User: The target is the SGNH hydrolase-type esterase domain-containing protein from Phrynocephalus forsythii.

Target sequence: MLWDGFSEFLSQSSPYVPPDILVIHLGGNDLAQMPGKELILKVTADLSAFNSHFPQTRLVWFTLVPHIVWRSAHDPRQMDKARKGVNKEVARAFRNSLCSVTQQPEIRFSHPELNRQDGVHLSDLGLEIFLRDLQGSLEAELLSCVAGKEHTEQLLSGGG

Starting minibinder: MEAIFIHTPKKGEKKDKYYIYVILIDDDGEIVKELILEFDPNGKLTSEKREDYNPSYDDSSEVKAFATLAKRLMKLYIKAKKKQ

Predicted complex (target, then binder):
Amino acid sequence: MLWDGFSEFLSQSSPYVPPDILVIHLGGNDLAQMPGKELILKVTADLSAFNSHFPQTRLVWFTLVPHIVWRSAHDPRQMDKARKGVNKEVARAFRNSLCSVTQQPEIRFSHPELNRQDGVHLSDLGLEIFLRDLQGSLEAELLSCVAGKEHTEQLLSGGG
Amino acid sequence: MEAIFIHTPKKGEKKDKYYIYVILIDDDGEIVKELILEFDPNGKLTSEKREDYNPSYDDSSEVKAFATLAKRLMKLYIKAKKKQ
Repeated sequence: MLWDGFSEFLSQSSPYVPPDILVIHLGGNDLAQMPGKELILKVTADLSAFNSHFPQTRLVWFTLVPHIVWRSAHDPRQMDKARKGVNKEVARAFRNSLCSVTQQPEIRFSHPELNRQDGVHLSDLGLEIFLRDLQGSLEAELLSCVAGKEHTEQLLSGGG
Repeated sequence: MEAIFIHTPKKGEKKDKYYIYVILIDDDGEIVKELILEFDPNGKLTSEKREDYNPSYDDSSEVKAFATLAKRLMKLYIKAKKKQ
């Protein structure tokens, strides 16, 4: 269900595997239930194992977004600091990897209007920003693939 | 809310079909919905299925947002593929 259920779900959903592109926005709910160091290790290990098993998949991890309210009843500012720490360390772990990490810099704890009144779910405005970030990341992945093939063909055919 | 987005274009068969799956996850980590979108080789939506795992969850904004994203991505994918 949480992060641990994700690997099980993908295994049970074998007809979808291997995907060409897999985008994962997951781990924020886990942070309410475990230390950030443990979450970093789980995310890093599981994404690396998946990428080793399916090396042709374009794997994208979207960074954790802020919550105004956390189910753990911990201090929200302490939780936001832990969230930023997880995002930083996972990004560092994949810095020279085929797995990309997509930042979401406009979705900030200081902007509570990006959450619904429950303080957890993104508002319509927050979803619009998230959608833009996701679309931009996926466009970059697609354009990188096409640009690589076009550039190679132009060089082989005499330049362009 | 959290999500998993899966793009699985099928190639080399007599009928090319392209699939986008969106798995919506609530704040307890439960899967609340799966969107299954099927497209033809020109990027036209040919099937849209929704599996609802928690009908009491108000996810209407999320479903709309991710369905819109999936359709946009398919247009971009087909455009990029045609340029090859």

All structures and outcomes here are computed predictions, not measurements.

What do the binder swaps M1Y, D27L and A65L do?

Expert: They are predicted to be strongly damaging. Y1 packs on target H121 and L65 on target L127 and L131, but uncharged L27 cannot keep the salt bridge to target R71. The binder also shifts, and its E2 and D26 lose hydrogen bonds to target N29.

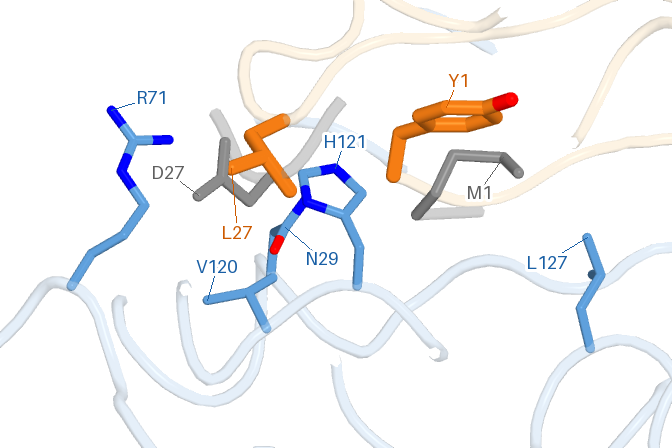
D27L and M1Y near target N29, R71 and H121, with old side chains gray, new ones orange and target residues blue. In every panel, a dashed line is a polar contact in that particular model; a bond that most other predictions lack is treated as absent in the text.

User: What about E2D, H7E and D27E?

Expert: This candidate is predicted to be damaging. The shorter D2 loses hydrogen bonds to target G27, G28 and N29. E7 keeps its backbone pairing but puts negative charge beside target D20, while E27 trades the salt bridge with target R71 for a hydrogen bond to H121.

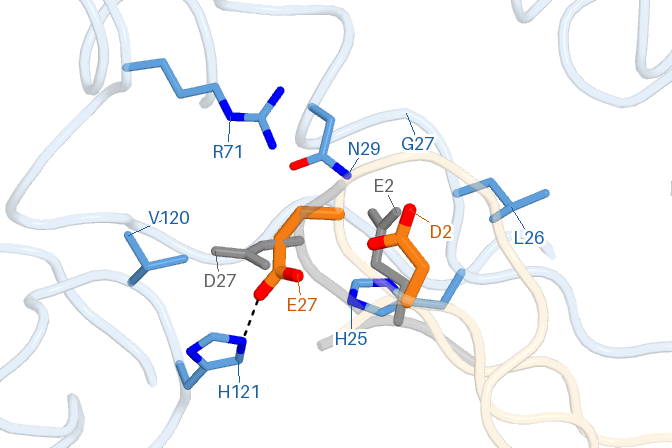
E2D and D27E with target L26, N29, R71 and H121.

User: And E2K, F66G and L69Y?

Expert: The prediction is that they are severely damaging. K2 loses the glutamate's hydrogen bonds, and glycine leaves helix position 66 with no side chain to meet target F130. The binder moves, breaking its first strand's backbone bonds to target V23 and H25.

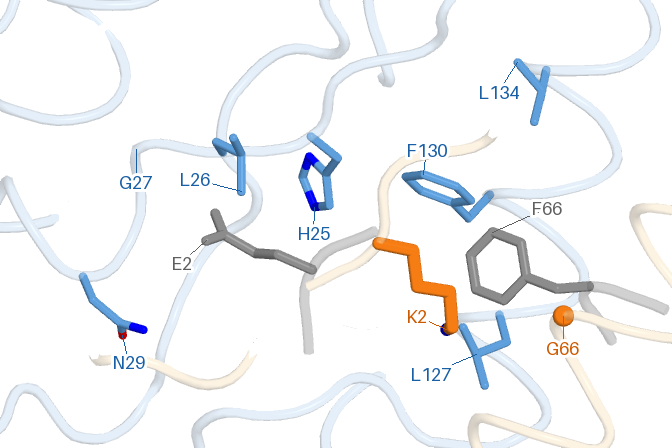
E2K and F66G with target H25, N29 and F130.

User: How do E34K, L69A and Q84N fare?

Expert: They are predicted to be tolerated, with no real change, so the working design stays. K34 loses a hydrogen bond to target Y16, and the small A69 keeps only L134 of its partners on the target helix. New contacts, including binder Y77 with target D20, may compensate.

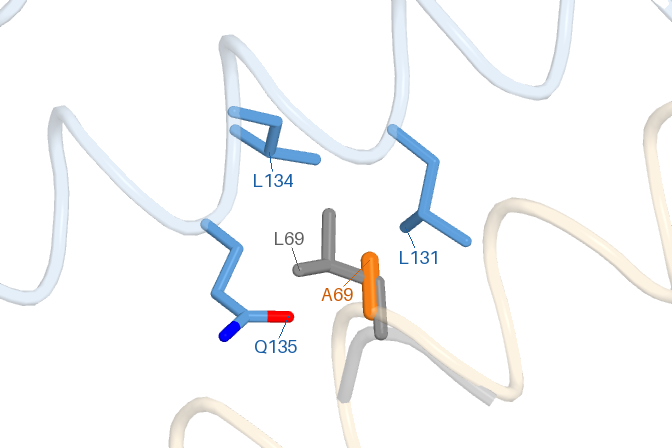
L69A with target L131, L134 and Q135.

User: What happens with A3P, D26T and E34H?

Expert: That combination is predicted to be highly damaging. Proline has no amide hydrogen to donate, which may explain why position 3 loses its backbone bond to target H25. T26 and H34 drop hydrogen bonds to target N29 and Y16, and the binder sits differently.

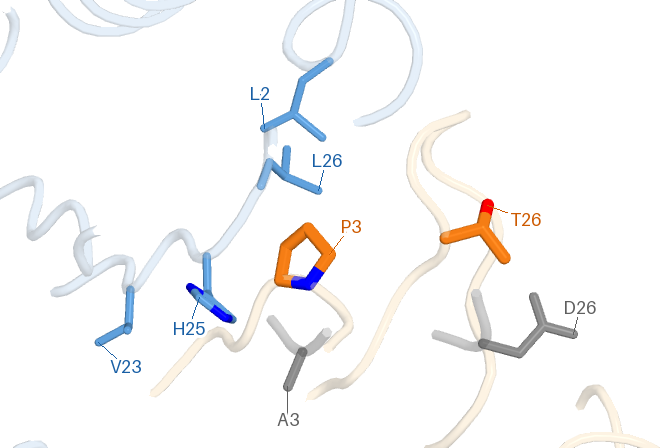
A3P and D26T with target L2, H25 and L26.

User: Suppose E2D comes with Y21N?

Expert: The pair is predicted to be damaging. N21 gives up the tyrosine's packing on target Y16. The binder shifts, D2 pairs with the backbone of target H25, and binder F5 comes away from target V23.

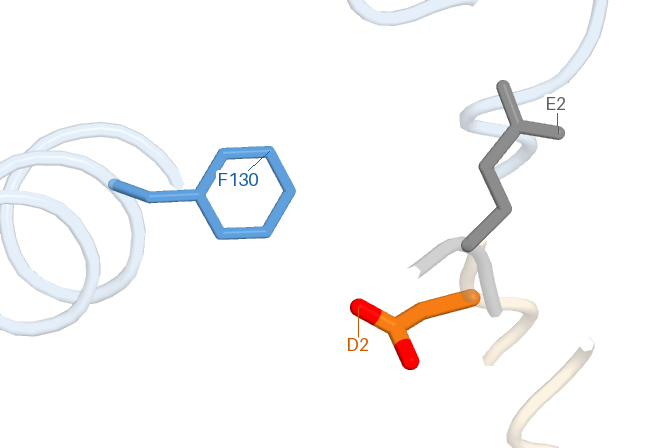
E2D near target F130, with the old binder overlaid on the new pose.

User: What of E2I with R72K?

Expert: These swaps are predicted to be tolerated, an even trade that is not carried forward. In a shifted pose, I2 takes over backbone pairing with target H25, and K72 rests against target Q135 without arginine's hydrogen bond. Glutamate at position 2 therefore seems replaceable in some settings.

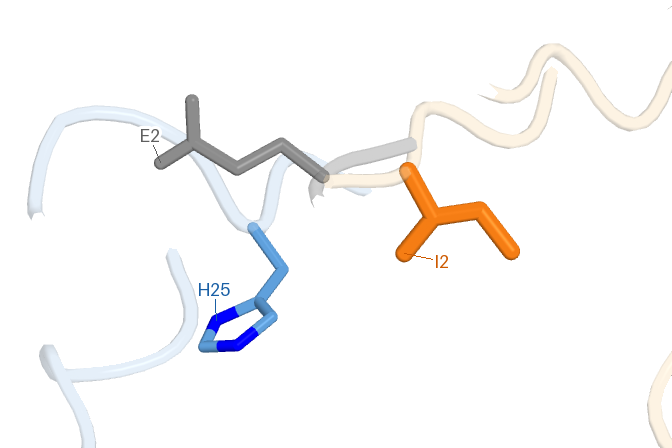
E2I beside target H25, with the old binder overlaid on the new pose.

User: And E2S, L69Y and L73F?

Expert: Together they are predicted to be damaging. The larger aromatic side chains add contacts, Y69 with target L138 and F73 with L142. However, S2 seems too short to keep the hydrogen bonds to target G27, G28 and N29, and that loss may outweigh the packing.

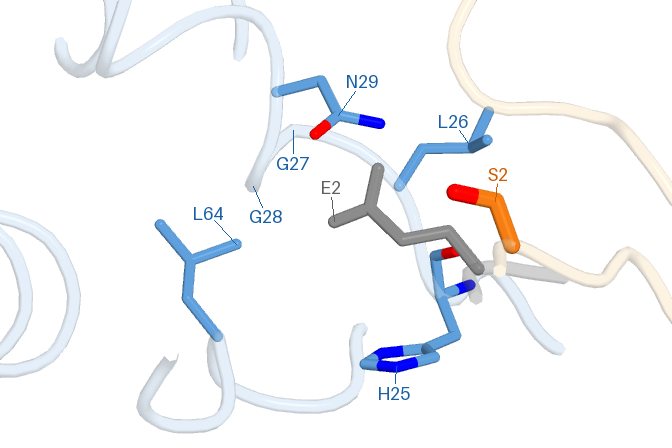
E2S with target H25 through N29.

User: How about F5V and D27H?

Expert: They are predicted to be very damaging. H27 touches target R71 but forms no salt bridge. The binder's first strand slips, so position 4 pairs with target V23 and the smaller V5 lies against target P19.

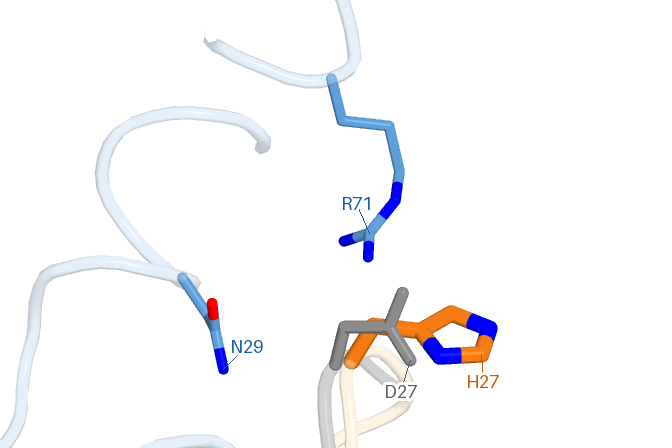
D27H with target N29 and R71, the old binder overlaid on the new pose.

User: What about F5I and D27Y?

Expert: This candidate is predicted to be advantageous and becomes the working design. I5, a branched residue suited to strands, keeps both backbone pairing and packing with target V23. Y27 gives up the salt bridge, but packs on target H67, R71 and V120 and hydrogen-bonds to the R71 backbone. That broader fit may be what leucine, glutamate and histidine lack here, though neither swap is tested alone.

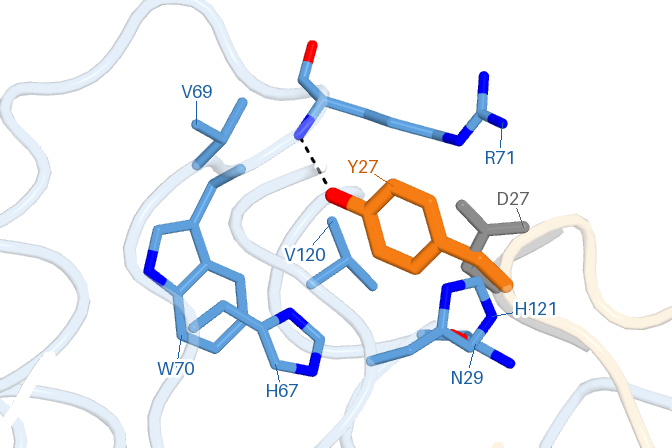
D27Y with target H67, R71 and V120.

User: From there, what do M1N and T68W do?

Expert: They are predicted to be strongly damaging. N1 packs on target L26, while the bulky W68 only grazes target Q135. The binder shifts, and its E2 loses hydrogen bonds to the backbone of target G27 and G28. The contacts do not reveal which swap drives the movement.

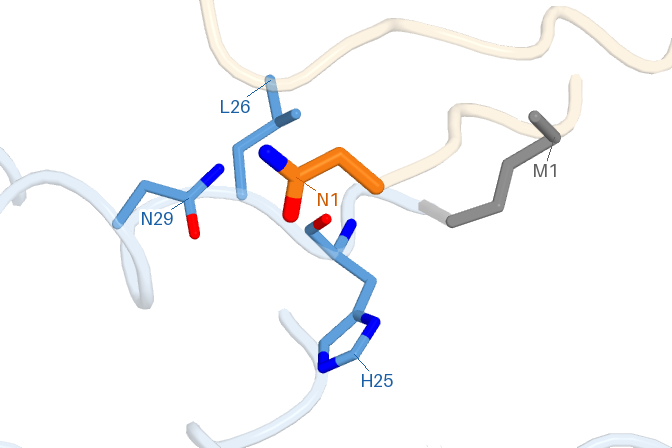
M1N with target H25, L26 and N29, the old binder overlaid on the new pose.

User: And H7E, T8I and I25F?

Expert: The trio is predicted to be advantageous, and all three join the working design. The binder's first strand changes register: I4 now pairs with target H25, and I8 pairs with target I21 while packing on I21 and L138. E7 leaves target D20 to hydrogen-bond with Y16 and pack on F9 and P19, avoiding the like-charge contact it has in the earlier H7E candidate. F25 hardly reaches the target. A hydrophobic anchor at position 8 plausibly favors this arrangement.

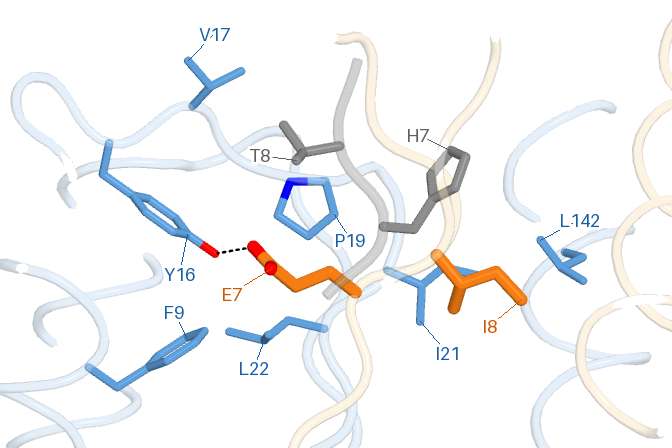
H7E and T8I with target F9, Y16, P19 and I21.

User: What comes of A3G, R50F and L76F?

Expert: These are predicted to be advantageous, so the working design takes them on. F76 keeps leucine's contacts with target E139 and L143 and adds L142, extending the hydrophobic packing between helices. G3 loses packing on target L26, and position 50 has no lasting target contact before or after. F76 offers the most direct explanation, but its share is not isolated.

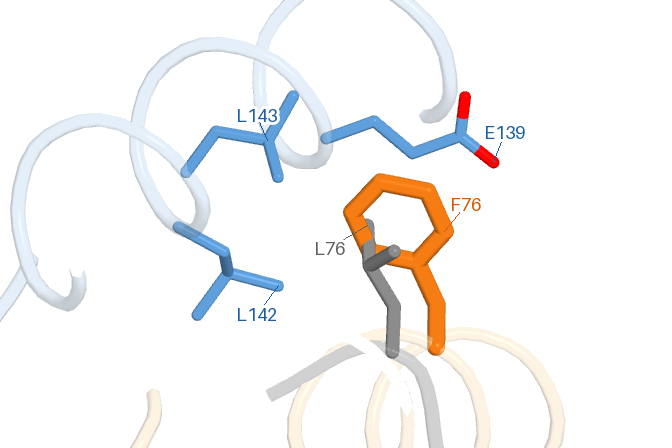
L76F with target E139, L142 and L143.

User: How do K10M, F25L and F66Y fare?

Expert: The predicted effect is damaging. M10 loses a hydrogen bond to the backbone of target V17, and L25 loses contact with target G5. Where F66 meets target F130, L131 and L134, Y66 retains only L131, perhaps because its hydroxyl suits that oily patch poorly.

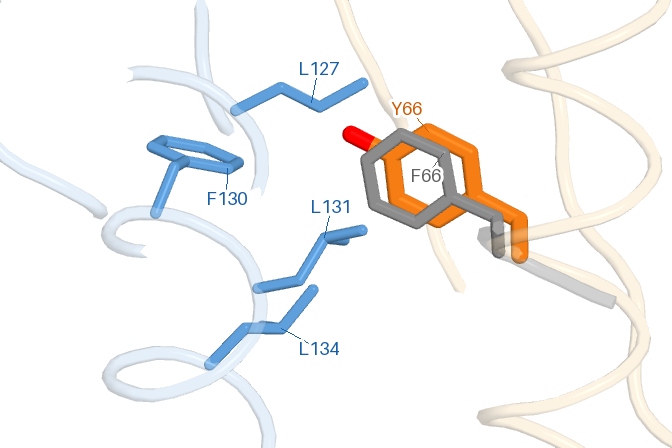
F66Y with target F130, L131 and L134.

User: And G3P, E62R and Y77R?

Expert: They are predicted to be severely damaging. E62R replaces a salt bridge to target R116 with two neighboring positive charges, which probably repel. R77 gains a salt bridge to target D20 but loses V146, and P3 packs on target L26. Binder E7 also loses its hold on target F9 and Y16.

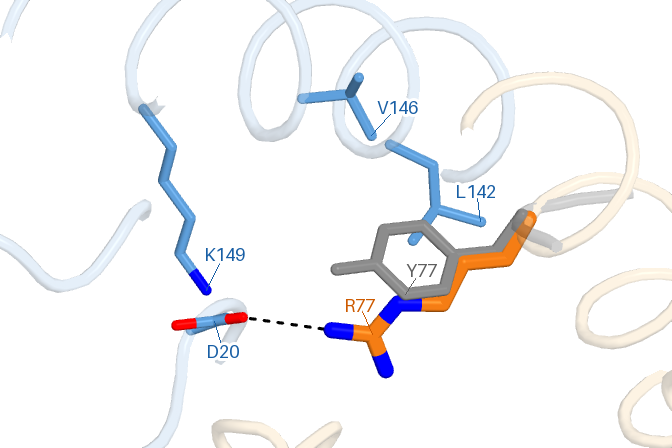
Y77R with target D20, L142 and V146.

User: What about G3L, S61N and R72N?

Expert: This set is predicted to be damaging. L3 packs on target F6, F9, I24 and L26, but the binder moves and its E2 loses a hydrogen bond to target H121. N61 makes only glancing contact, and the shorter N72 no longer reaches target Q135.

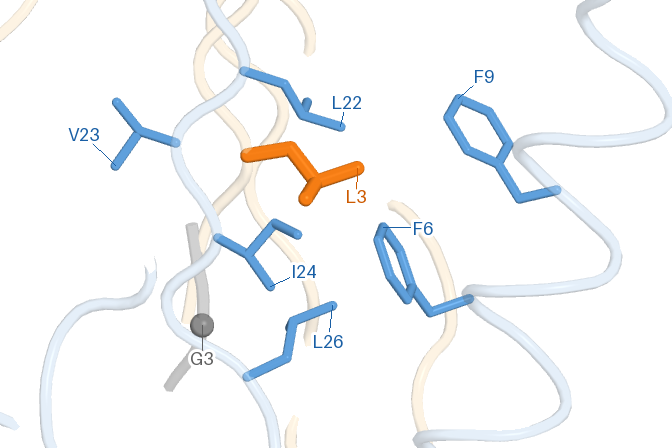
G3L with target F6, F9, I24 and L26, the old binder overlaid on the new pose.

User: Which design is best overall?

Expert: The working design carrying A3G, F5I, H7E, T8I, I25F, D27Y, R50F and L76F. It is predicted to be far better than the start, with a confidently modelled interface.

Its sequence is: MEGIIIEIPKKGEKKDKYYIYVILFDYDGEIVKELILEFDPNGKLTSEKFEDYNPSYDDSSEVKAFATLAKRLMKFYIKAKKKQ

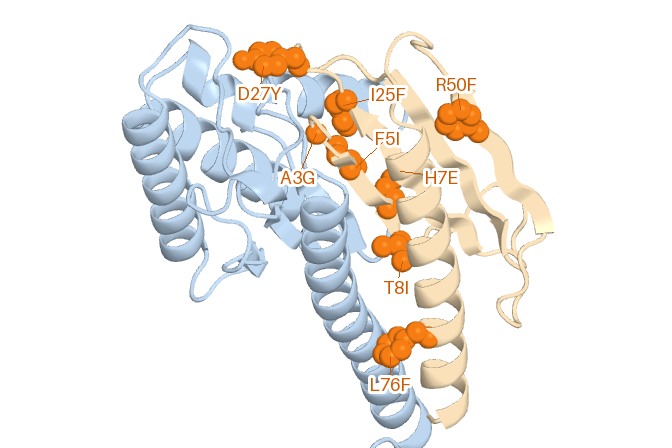
The final complex, with the target pale blue, the binder pale orange and changed side chains as orange spheres.

User: So what does this target want from a binder?

Expert: The predictions favor a strand whose isoleucines at 4, 6 and 8 pair with target H25, V23 and I21, with binder I5 packing on target F9. Alongside it, they favor a hydrophobic helix face, F66, L69, L73, F76 and Y77, covering the target from F130 to V146, although a candidate with alanine at 69 is tolerated.

Around that core, binder Y27 packs on target R71, and acidic D28 and E62 meet target R71 and R116. Binder E2, E7, K10 and R72 supply hydrogen bonds to target N29, Y16, V17 and Q135, respectively.

The predictions disfavor proline at 3, glycine or tyrosine at 66, and like charges beside target D20 or R116. Because swaps always come in groups, each of these preferences is an inference.